Mutating a nanobody against a bacterial response regulatory domain

The target is a bacterial response regulatory domain-containing protein, with this sequence: MKSILIVEDDSFLSDMYQTKFLSAGYDVRVADDGEQCLQALKDGFRPDVMLLDVVMPRMDGIELLAAVKKDDNFKNIPVILLTNLGQESDIKRGMEMGAVDYLVKAHFTPSEVARKVEEIMKTRG

The starting binder is a nanobody, numbered sequentially along its chain: QVQLVESGGGLVQAGGSLRLSCAASGSISRILLSGWYRQAPGKQRELVAAIASDDWIIYADSVKGRFTLSRDNAKNTVYLQMNSLKPEDTAVYYCNVAIEGSYWGQGTQVTVSS

Backbone model:
Amino acid sequence: MKSILIVEDDSFLSDMYQTKFLSAGYDVRVADDGEQCLQALKDGFRPDVMLLDVVMPRMDGIELLAAVKKDDNFKNIPVILLTNLGQESDIKRGMEMGAVDYLVKAHFTPSEVARKVEEIMKTRG
Amino acid sequence: QVQLVESGGGLVQAGGSLRLSCAASGSISRILLSGWYRQAPGKQRELVAAIASDDWIIYADSVKGRFTLSRDNAKNTVYLQMNSLKPEDTAVYYCNVAIEGSYWGQGTQVTVSS
Repeated sequence: MKSILIVEDDSFLSDMYQTKFLSAGYDVRVADDGEQCLQALKDGFRPDVMLLDVVMPRMDGIELLAAVKKDDNFKNIPVILLTNLGQESDIKRGMEMGAVDYLVKAHFTPSEVARKVEEIMKTRG
Repeated sequence: QVQLVESGGGLVQAGGSLRLSCAASGSISRILLSGWYRQAPGKQRELVAAIASDDWIIYADSVKGRFTLSRDNAKNTVYLQMNSLKPEDTAVYYCNVAIEGSYWGQGTQVTVSS
């Protein structure tokens, strides 16, 4: 069973992502801030992939990515960034820190996000 | 700035029907998701139905076969047709849309009497 950790504070987006990935057979965990994300990892949840929303009012997603990639226990988890339009500097920083890809939220429905995640996981296998 | 205007709620007898509407206005780029949540007294808000811009639709199990979600993209309006209403459907219904983040309406009361 594949597993995914979704870090997103917008409850509508996270509900839709969760519904899509559950229907695709994933074990799904949702974190709505960086503290919940890190706690899930520390509690032993080891996702096969993370979706990380960079643009959140209460969370600096790039700082969270840095924390994940700095930890020897978590740094190998593939991270796909969810971004807004006009976030080129954050995208560049995240990719330099080791994110494996990024998706601009305005361009991708939850179905398209799921398909993209599947494609990325297959090519890394 | 996006504003949502909900209409169509009210009081109805069990077995009856209501149609909720939600019109989005303001600075609207591309609506990615539209849907409805509800919150009954003493309960957590729950997703009722949602539709993505690629026509992927989901329904809560409790409303499948009774509720139908549809939209009019030209009017930026989403509709929830609620048939075979039960007292358990009594709640405040909230419209929501997502563009990059989400916007929420103020809620419309639906009361189903036995």

None of these binders has been made or tested, so every structure and binding effect is a prediction.

Is my colleague right that S34T binds more poorly than the starting design, our first reference? Yes, it is predicted to bind far more poorly. Ser34, in the binder's CDR1 loop, only grazes target Phe12, and with threonine there the complex has no reliable pose. Threonine adds just a methyl group, which suggests little tolerance for extra bulk here.

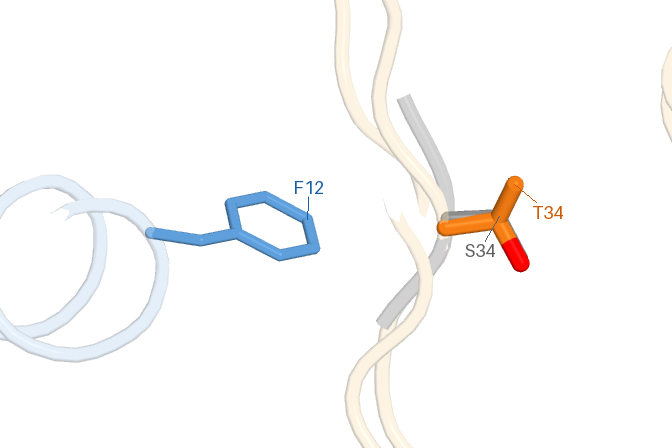
S34T beside target Phe12, with the old side chain in gray, the new one in orange and the target in blue. Each close-up shows one of several predicted models, with close polar atoms joined by dashes; the discussion ignores those that don't recur across predictions.

Would you agree that S29F makes a better binder than the reference? Yes, predicted binding improves. Ser29 in CDR1 has no lasting contact with the target, whereas phenylalanine rests against target Leu85 and Ala106. The ring probably covers nonpolar surface that serine cannot reach. This design becomes the reference.

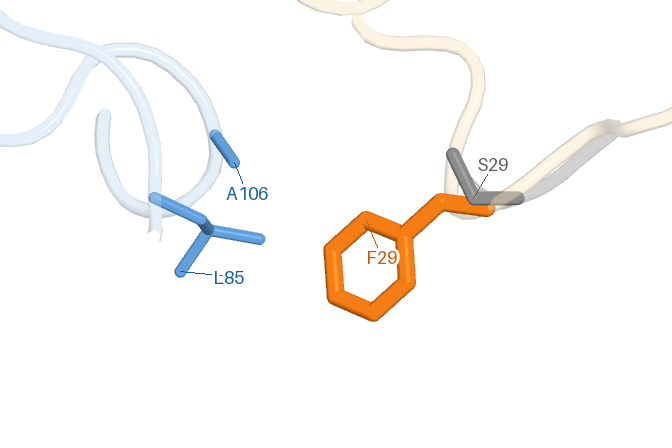
S29F with target Leu85 and Ala106.

What happens to binding with W56Y? It is predicted to become much weaker. Trp56 in CDR2 lies against target Met16, Thr19, Lys20 and Pro110, and the tyrosine design cannot be placed with confidence. A single ring with a polar hydroxyl may be unable to cover the patch that tryptophan's double ring spans.

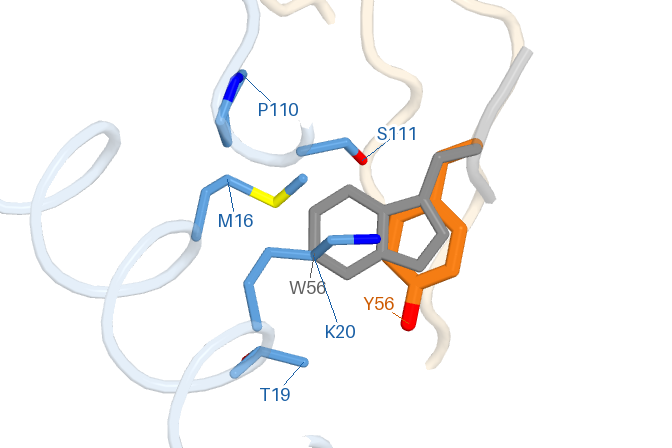
W56Y among target Met16, Thr19, Lys20 and Pro110.

Is it true that A98V weakens binding relative to the reference? Yes, the modelled binding is weaker. Ala98 in CDR3 touches target Phe12, and valine keeps that contact while also reaching Leu13. Elsewhere, binder Phe29 leaves target Ala106, and binder Glu100 loses its contact with target Asn84 and its hydrogen bond to the Leu85 backbone. Valine branches close to the main chain and may sit awkwardly here.

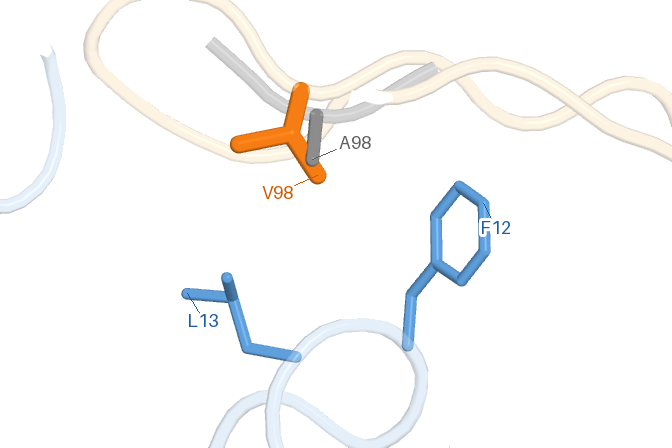
A98V with target Phe12 and Leu13.

Someone claims that D54L improves on the reference; do you agree? No, it is expected to bind far worse. Asp54 in CDR2 sits against target Thr109 and forms a hydrogen bond with it. Leucine's side chain cannot make that bond, and no dependable binding pose emerges. This target loop seems to need a polar partner.

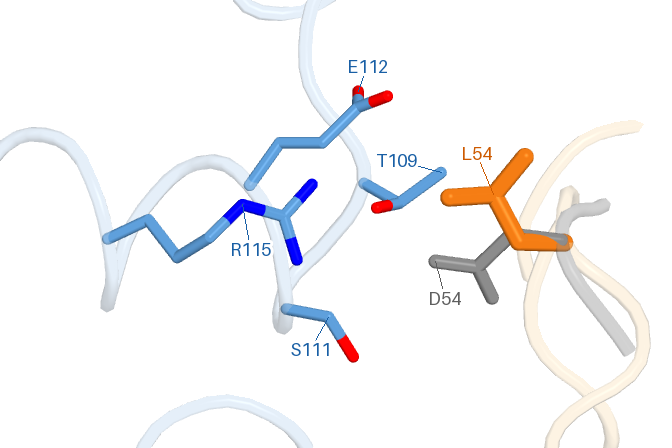
D54L laid onto the reference pose, near target Thr109, Ser111, Glu112 and Arg115.

What if we go with S102G? Predicted binding falls sharply. Ser102 in CDR3 hydrogen bonds to target Asp10 through both its backbone and its side chain, and with glycine the pose becomes uncertain. Glycine removes the hydroxyl that suits a carboxylate, and its flexibility may loosen the backbone bond as well.

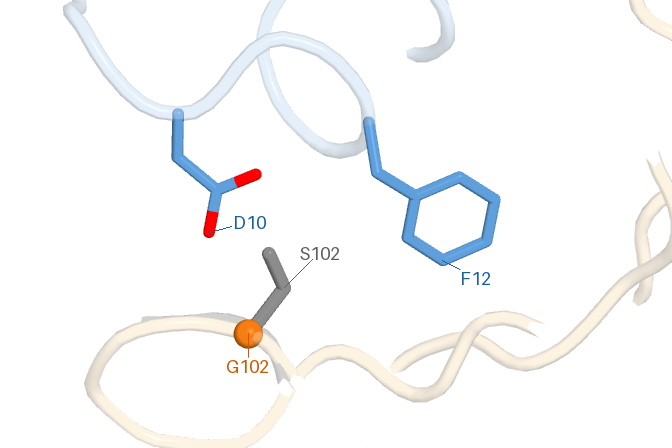
S102G with target Asp10 and Phe12.

My colleague expects G35Y to bind less well than the reference; is that so? Yes, by a wide margin in the prediction. Gly35 in CDR1 makes only glancing contact with target Phe12, and the tyrosine design finds no convincing pose. Glycine's lack of a side chain may be what leaves room for the target's ring.

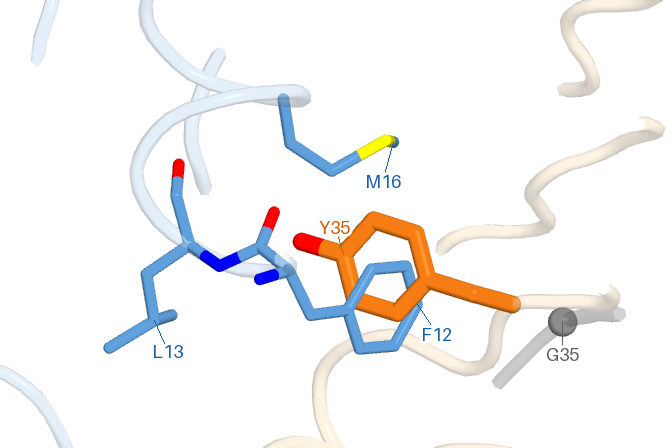
G35Y laid onto the reference pose, with target Phe12, Leu13 and Met16.

E100N is a better binder than the reference: agree or disagree? Disagree, as the two are computed to be about equal. Glu100 in CDR3 touches target Asn84, Leu85 and Ala106, hydrogen bonds to the Leu85 backbone, and bonds through its own backbone to target Lys105. Asparagine keeps only the Asn84 contact, so the others apparently add little net benefit, perhaps because water competes for the polar groups. The reference keeps Glu100.

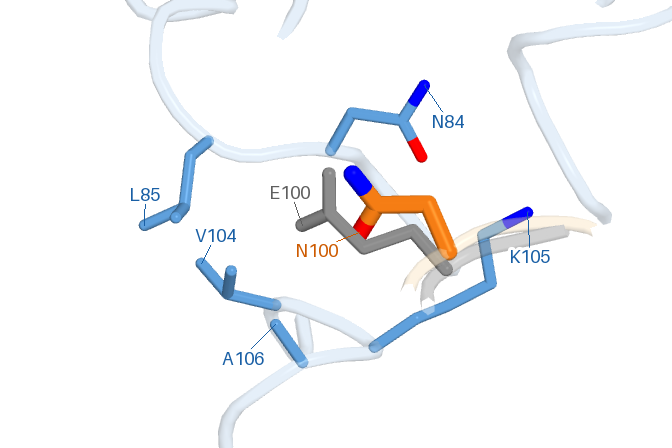
E100N with target Asn84, Leu85, Lys105 and Ala106.

How does binding respond to W56F? It is expected to weaken greatly. Where binder Trp56 spans target Met16, Thr19, Lys20 and Pro110, phenylalanine gives no trustworthy pose. Since this ring has no hydroxyl and fails as tyrosine does, the likelier requirement is tryptophan's size and shape.

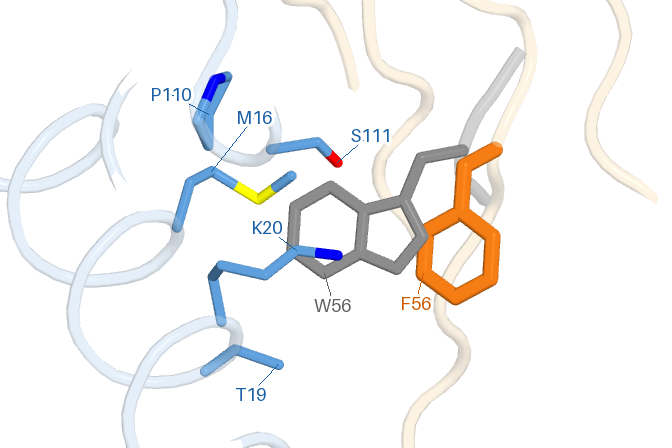
W56F laid onto the reference pose, among target Met16, Thr19, Lys20 and Pro110.

Does S34R bind more poorly than the reference, as my colleague thinks? Yes, the predicted loss is large. Binder Ser34 just brushes target Phe12, and arginine leaves the complex without a settled arrangement. Together with the threonine result, this suggests that a small residue fits best, and a charge beside the target's ring may add to the difficulty.

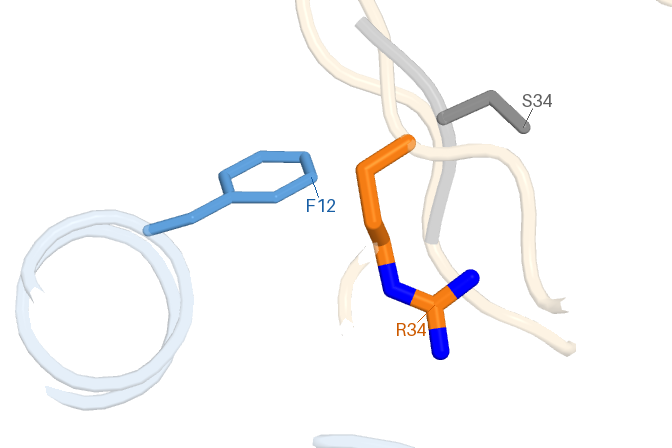
S34R laid onto the reference pose, beside target Phe12.

Would you accept the claim that R30I strengthens binding? No, modelled binding is far weaker. Arg30 in CDR1 hydrogen bonds to the backbone of target Ala106, while isoleucine makes no persistent contact. Binder Phe29 also comes away from target Leu85 and Ala106. Arginine's long reach and hydrogen bond donors may therefore hold this stretch of the loop against the target.

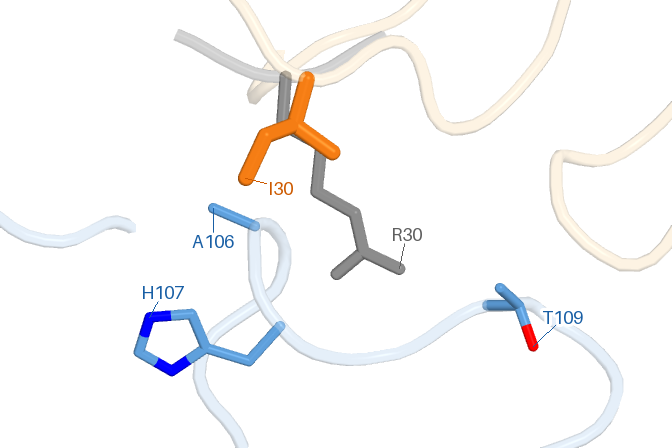
R30I with target Ala106, His107 and Thr109.

What does L33T do to binding? It causes a large predicted drop. Leu33 in CDR1 nestles among target Phe12, Met16 and Pro110, and threonine reaches only Phe12 and Met16. Binder Trp56 also loses target Met16. Binder Leu47 now touches that methionine and binder Asp54 bonds to target Ser111, but these gains do not make up the loss. A shorter, more polar side chain probably fills this greasy patch poorly.

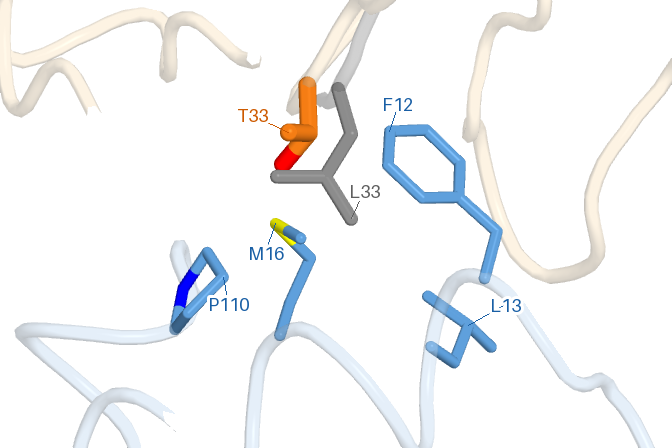
L33T among target Phe12, Leu13, Met16 and Pro110.

Is my colleague correct to rate G35R below the reference? Yes, its predicted binding is far poorer. Binder Gly35 scarcely meets target Phe12, and arginine yields no credible pose. An aromatic and a charged replacement both fail, which points to a shortage of space next to the target helix.

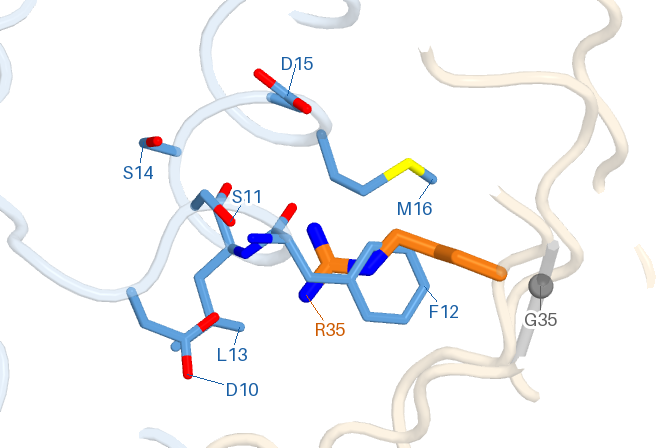
G35R laid onto the reference pose, along target residues Asp10 to Met16.

Suppose I say that L32W binds better than the reference; would you agree? No, it is computed to bind much worse. Leu32 in CDR1 touches target Thr109. Tryptophan instead meets target Leu13, Lys105 and Pro110 and hydrogen bonds to the backbones of Lys105 and Phe108. Binder Leu33, Ala52 and Asp54 gain contacts too, but binder Phe29 loses target Leu85 and Ala106, and binder Trp56 loses target Thr19. The bulky ring may win its contacts by shifting the interface into a poorer fit.

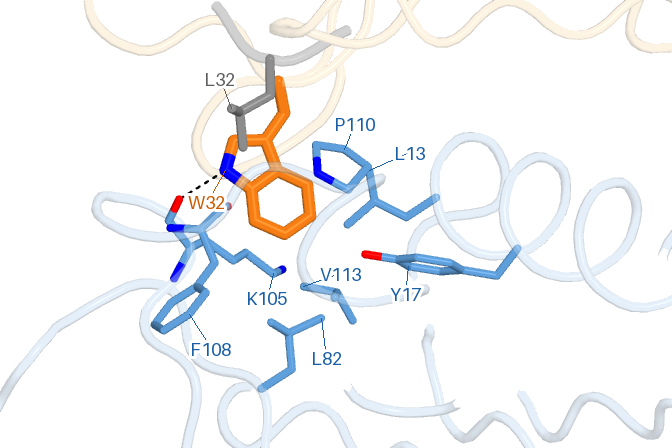
L32W with target Leu13, Lys105, Phe108 and Pro110.

What happens if we make G101R? Predicted binding improves. Gly101 in CDR3 lightly brushes target Asp10 and Leu13, and arginine brushes only Asp10. Elsewhere, binder Phe29 gains target His107 and binder Leu33 gains target Leu13. Replacing glycine may stiffen the loop, and a positive charge may suit the nearby aspartate, though no salt bridge appears. The reference is now S29F+G101R.

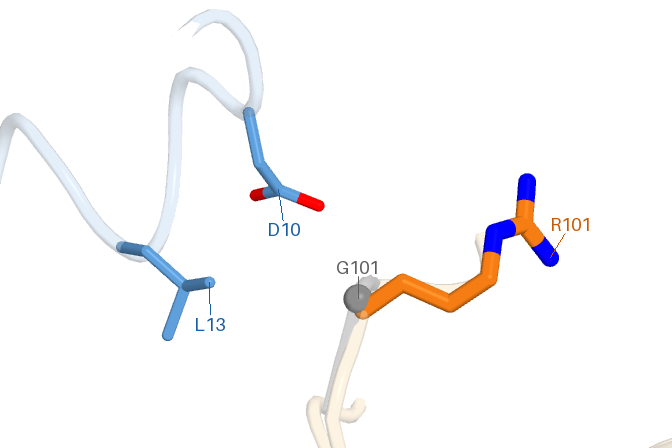
G101R with target Asp10 and Leu13.

My colleague thinks E100P costs binding; is that true? No, the prediction is comparable to the reference. Proline rests on target Lys105 and Ala106, giving up glutamate's hydrogen bonds and its contacts with target Asn84 and Leu85. Binder Phe29 also loses target His107, and binder Ala98 loses target Phe12. As with asparagine, the glutamate's bonds seem dispensable, but the mutation brings no gain and is not kept.

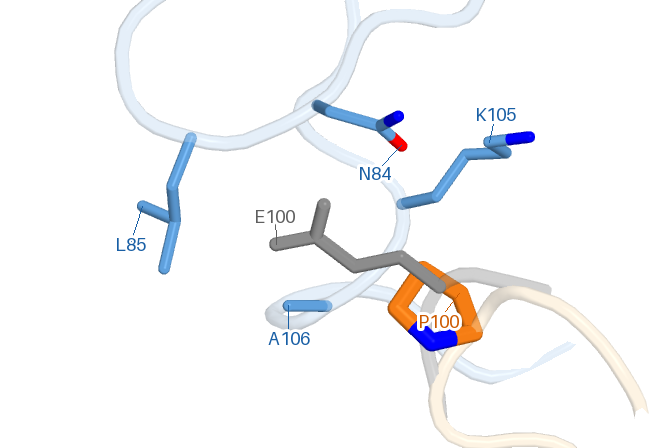
E100P with target Asn84, Leu85, Lys105 and Ala106.

I58F improves on the reference: agree or disagree? Disagree, because it is predicted to bind worse. Ile58 in CDR2 lies against target Met16 and Thr19, and phenylalanine retains only Thr19. Binder Leu47 picks up the methionine, while binder Phe29 and Leu33 lose target His107 and Leu13, respectively. A flat ring seems to match this face of the helix less well than isoleucine does.

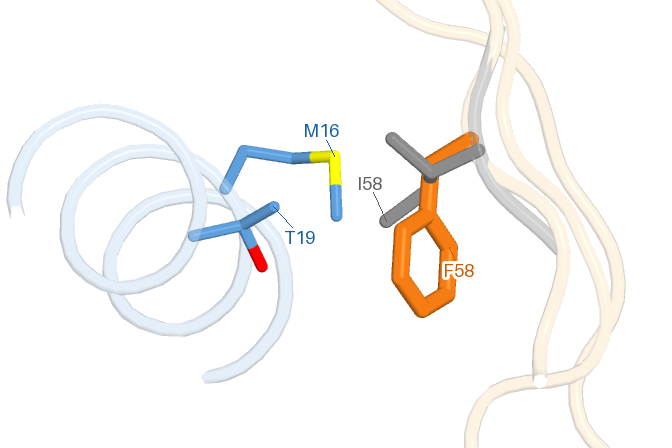
I58F with target Met16 and Thr19.

Where does S34I leave binding? It is predicted to be weaker. Like serine, isoleucine at binder position 34 hardly touches target Phe12. Binder Leu32 gains target Ala106 and binder Ala98 gains target Leu13, but binder Phe29 loses target Leu85, Ala106 and His107. The added bulk may displace CDR1, although size alone does not explain why isoleucine keeps a pose when the smaller threonine, tried on an earlier reference, does not.

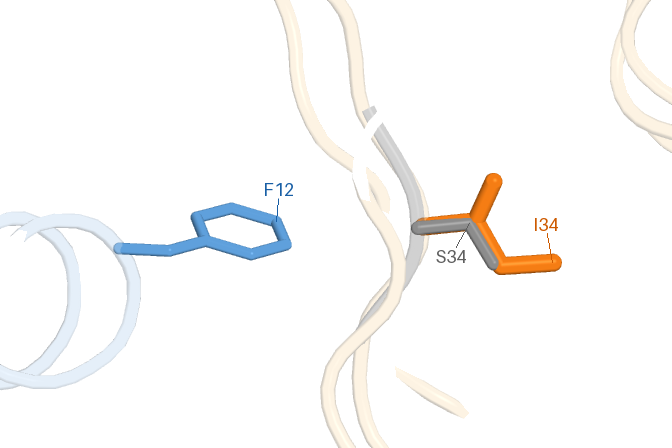
S34I beside target Phe12.

Is A98F a poorer binder than the reference, as my colleague believes? No, it is predicted to bind more strongly. Binder Ala98 touches target Phe12, whereas phenylalanine lies against target Asp10 and Leu13. Binder Phe29 loses target Leu85 and Ala106, and binder Glu100 loses target Asn84. Valine also reaches Leu13 yet does worse, so that contact alone cannot explain the gain; the longer, flatter side chain may fit this surface better. This design becomes the reference.

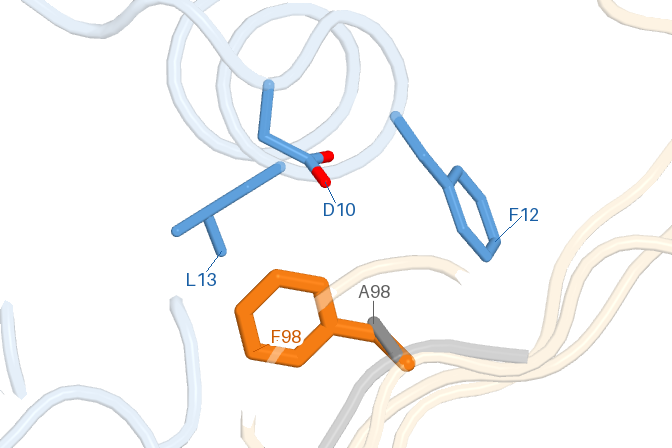
A98F with target Asp10, Phe12 and Leu13.

Which design is best overall? It is S29F+A98F+G101R, which has a confidently modelled interface and is predicted to bind far better than the start. Its sequence is: QVQLVESGGGLVQAGGSLRLSCAASGSIFRILLSGWYRQAPGKQRELVAAIASDDWIIYADSVKGRFTLSRDNAKNTVYLQMNSLKPEDTAVYYCNVFIERSYWGQGTQVTVSS

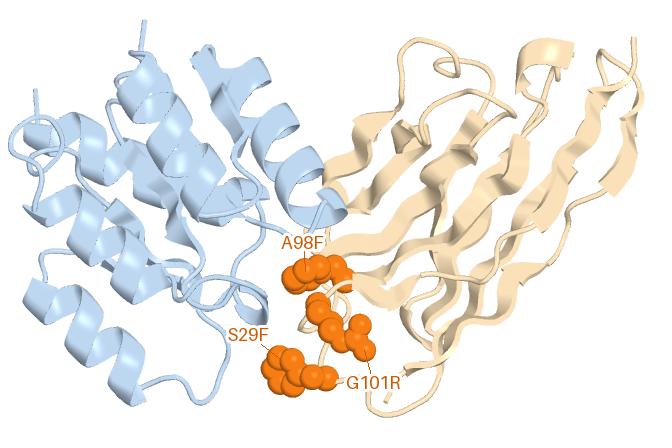
The whole final complex, with the target in pale blue, the binder in pale orange and the side chains changed by S29F+A98F+G101R as orange spheres.

So what does this target want from a binder? The predictions favor close nonpolar cover of target Phe12, Leu13, Met16, Thr19 and Pro110, supplied by leucine at binder position 33, tryptophan at 56 and isoleucine at 58. Around that core they favor hydrogen bonding side chains: binder Arg30 for the target Ala106 backbone, Asp54 for target Thr109 and Ser102 for target Asp10. Binder Tyr37, Leu47, Ala50 and Asn96 also surround target Phe12, with Tyr37 bonding to target Asp15, but no mutation probes them.

The predicted gains come from phenylalanine at binder positions 29 and 98 and arginine at 101, though Phe29 no longer has steady target contacts in the final model. Position 100 accepts glutamate, asparagine or proline about equally. The predictions argue against enlarging binder Ser34 or Gly35, shrinking Trp56 or Leu33, removing the polar side chains at 30, 54 and 102, and placing tryptophan at 32, phenylalanine at 58 or valine at 98.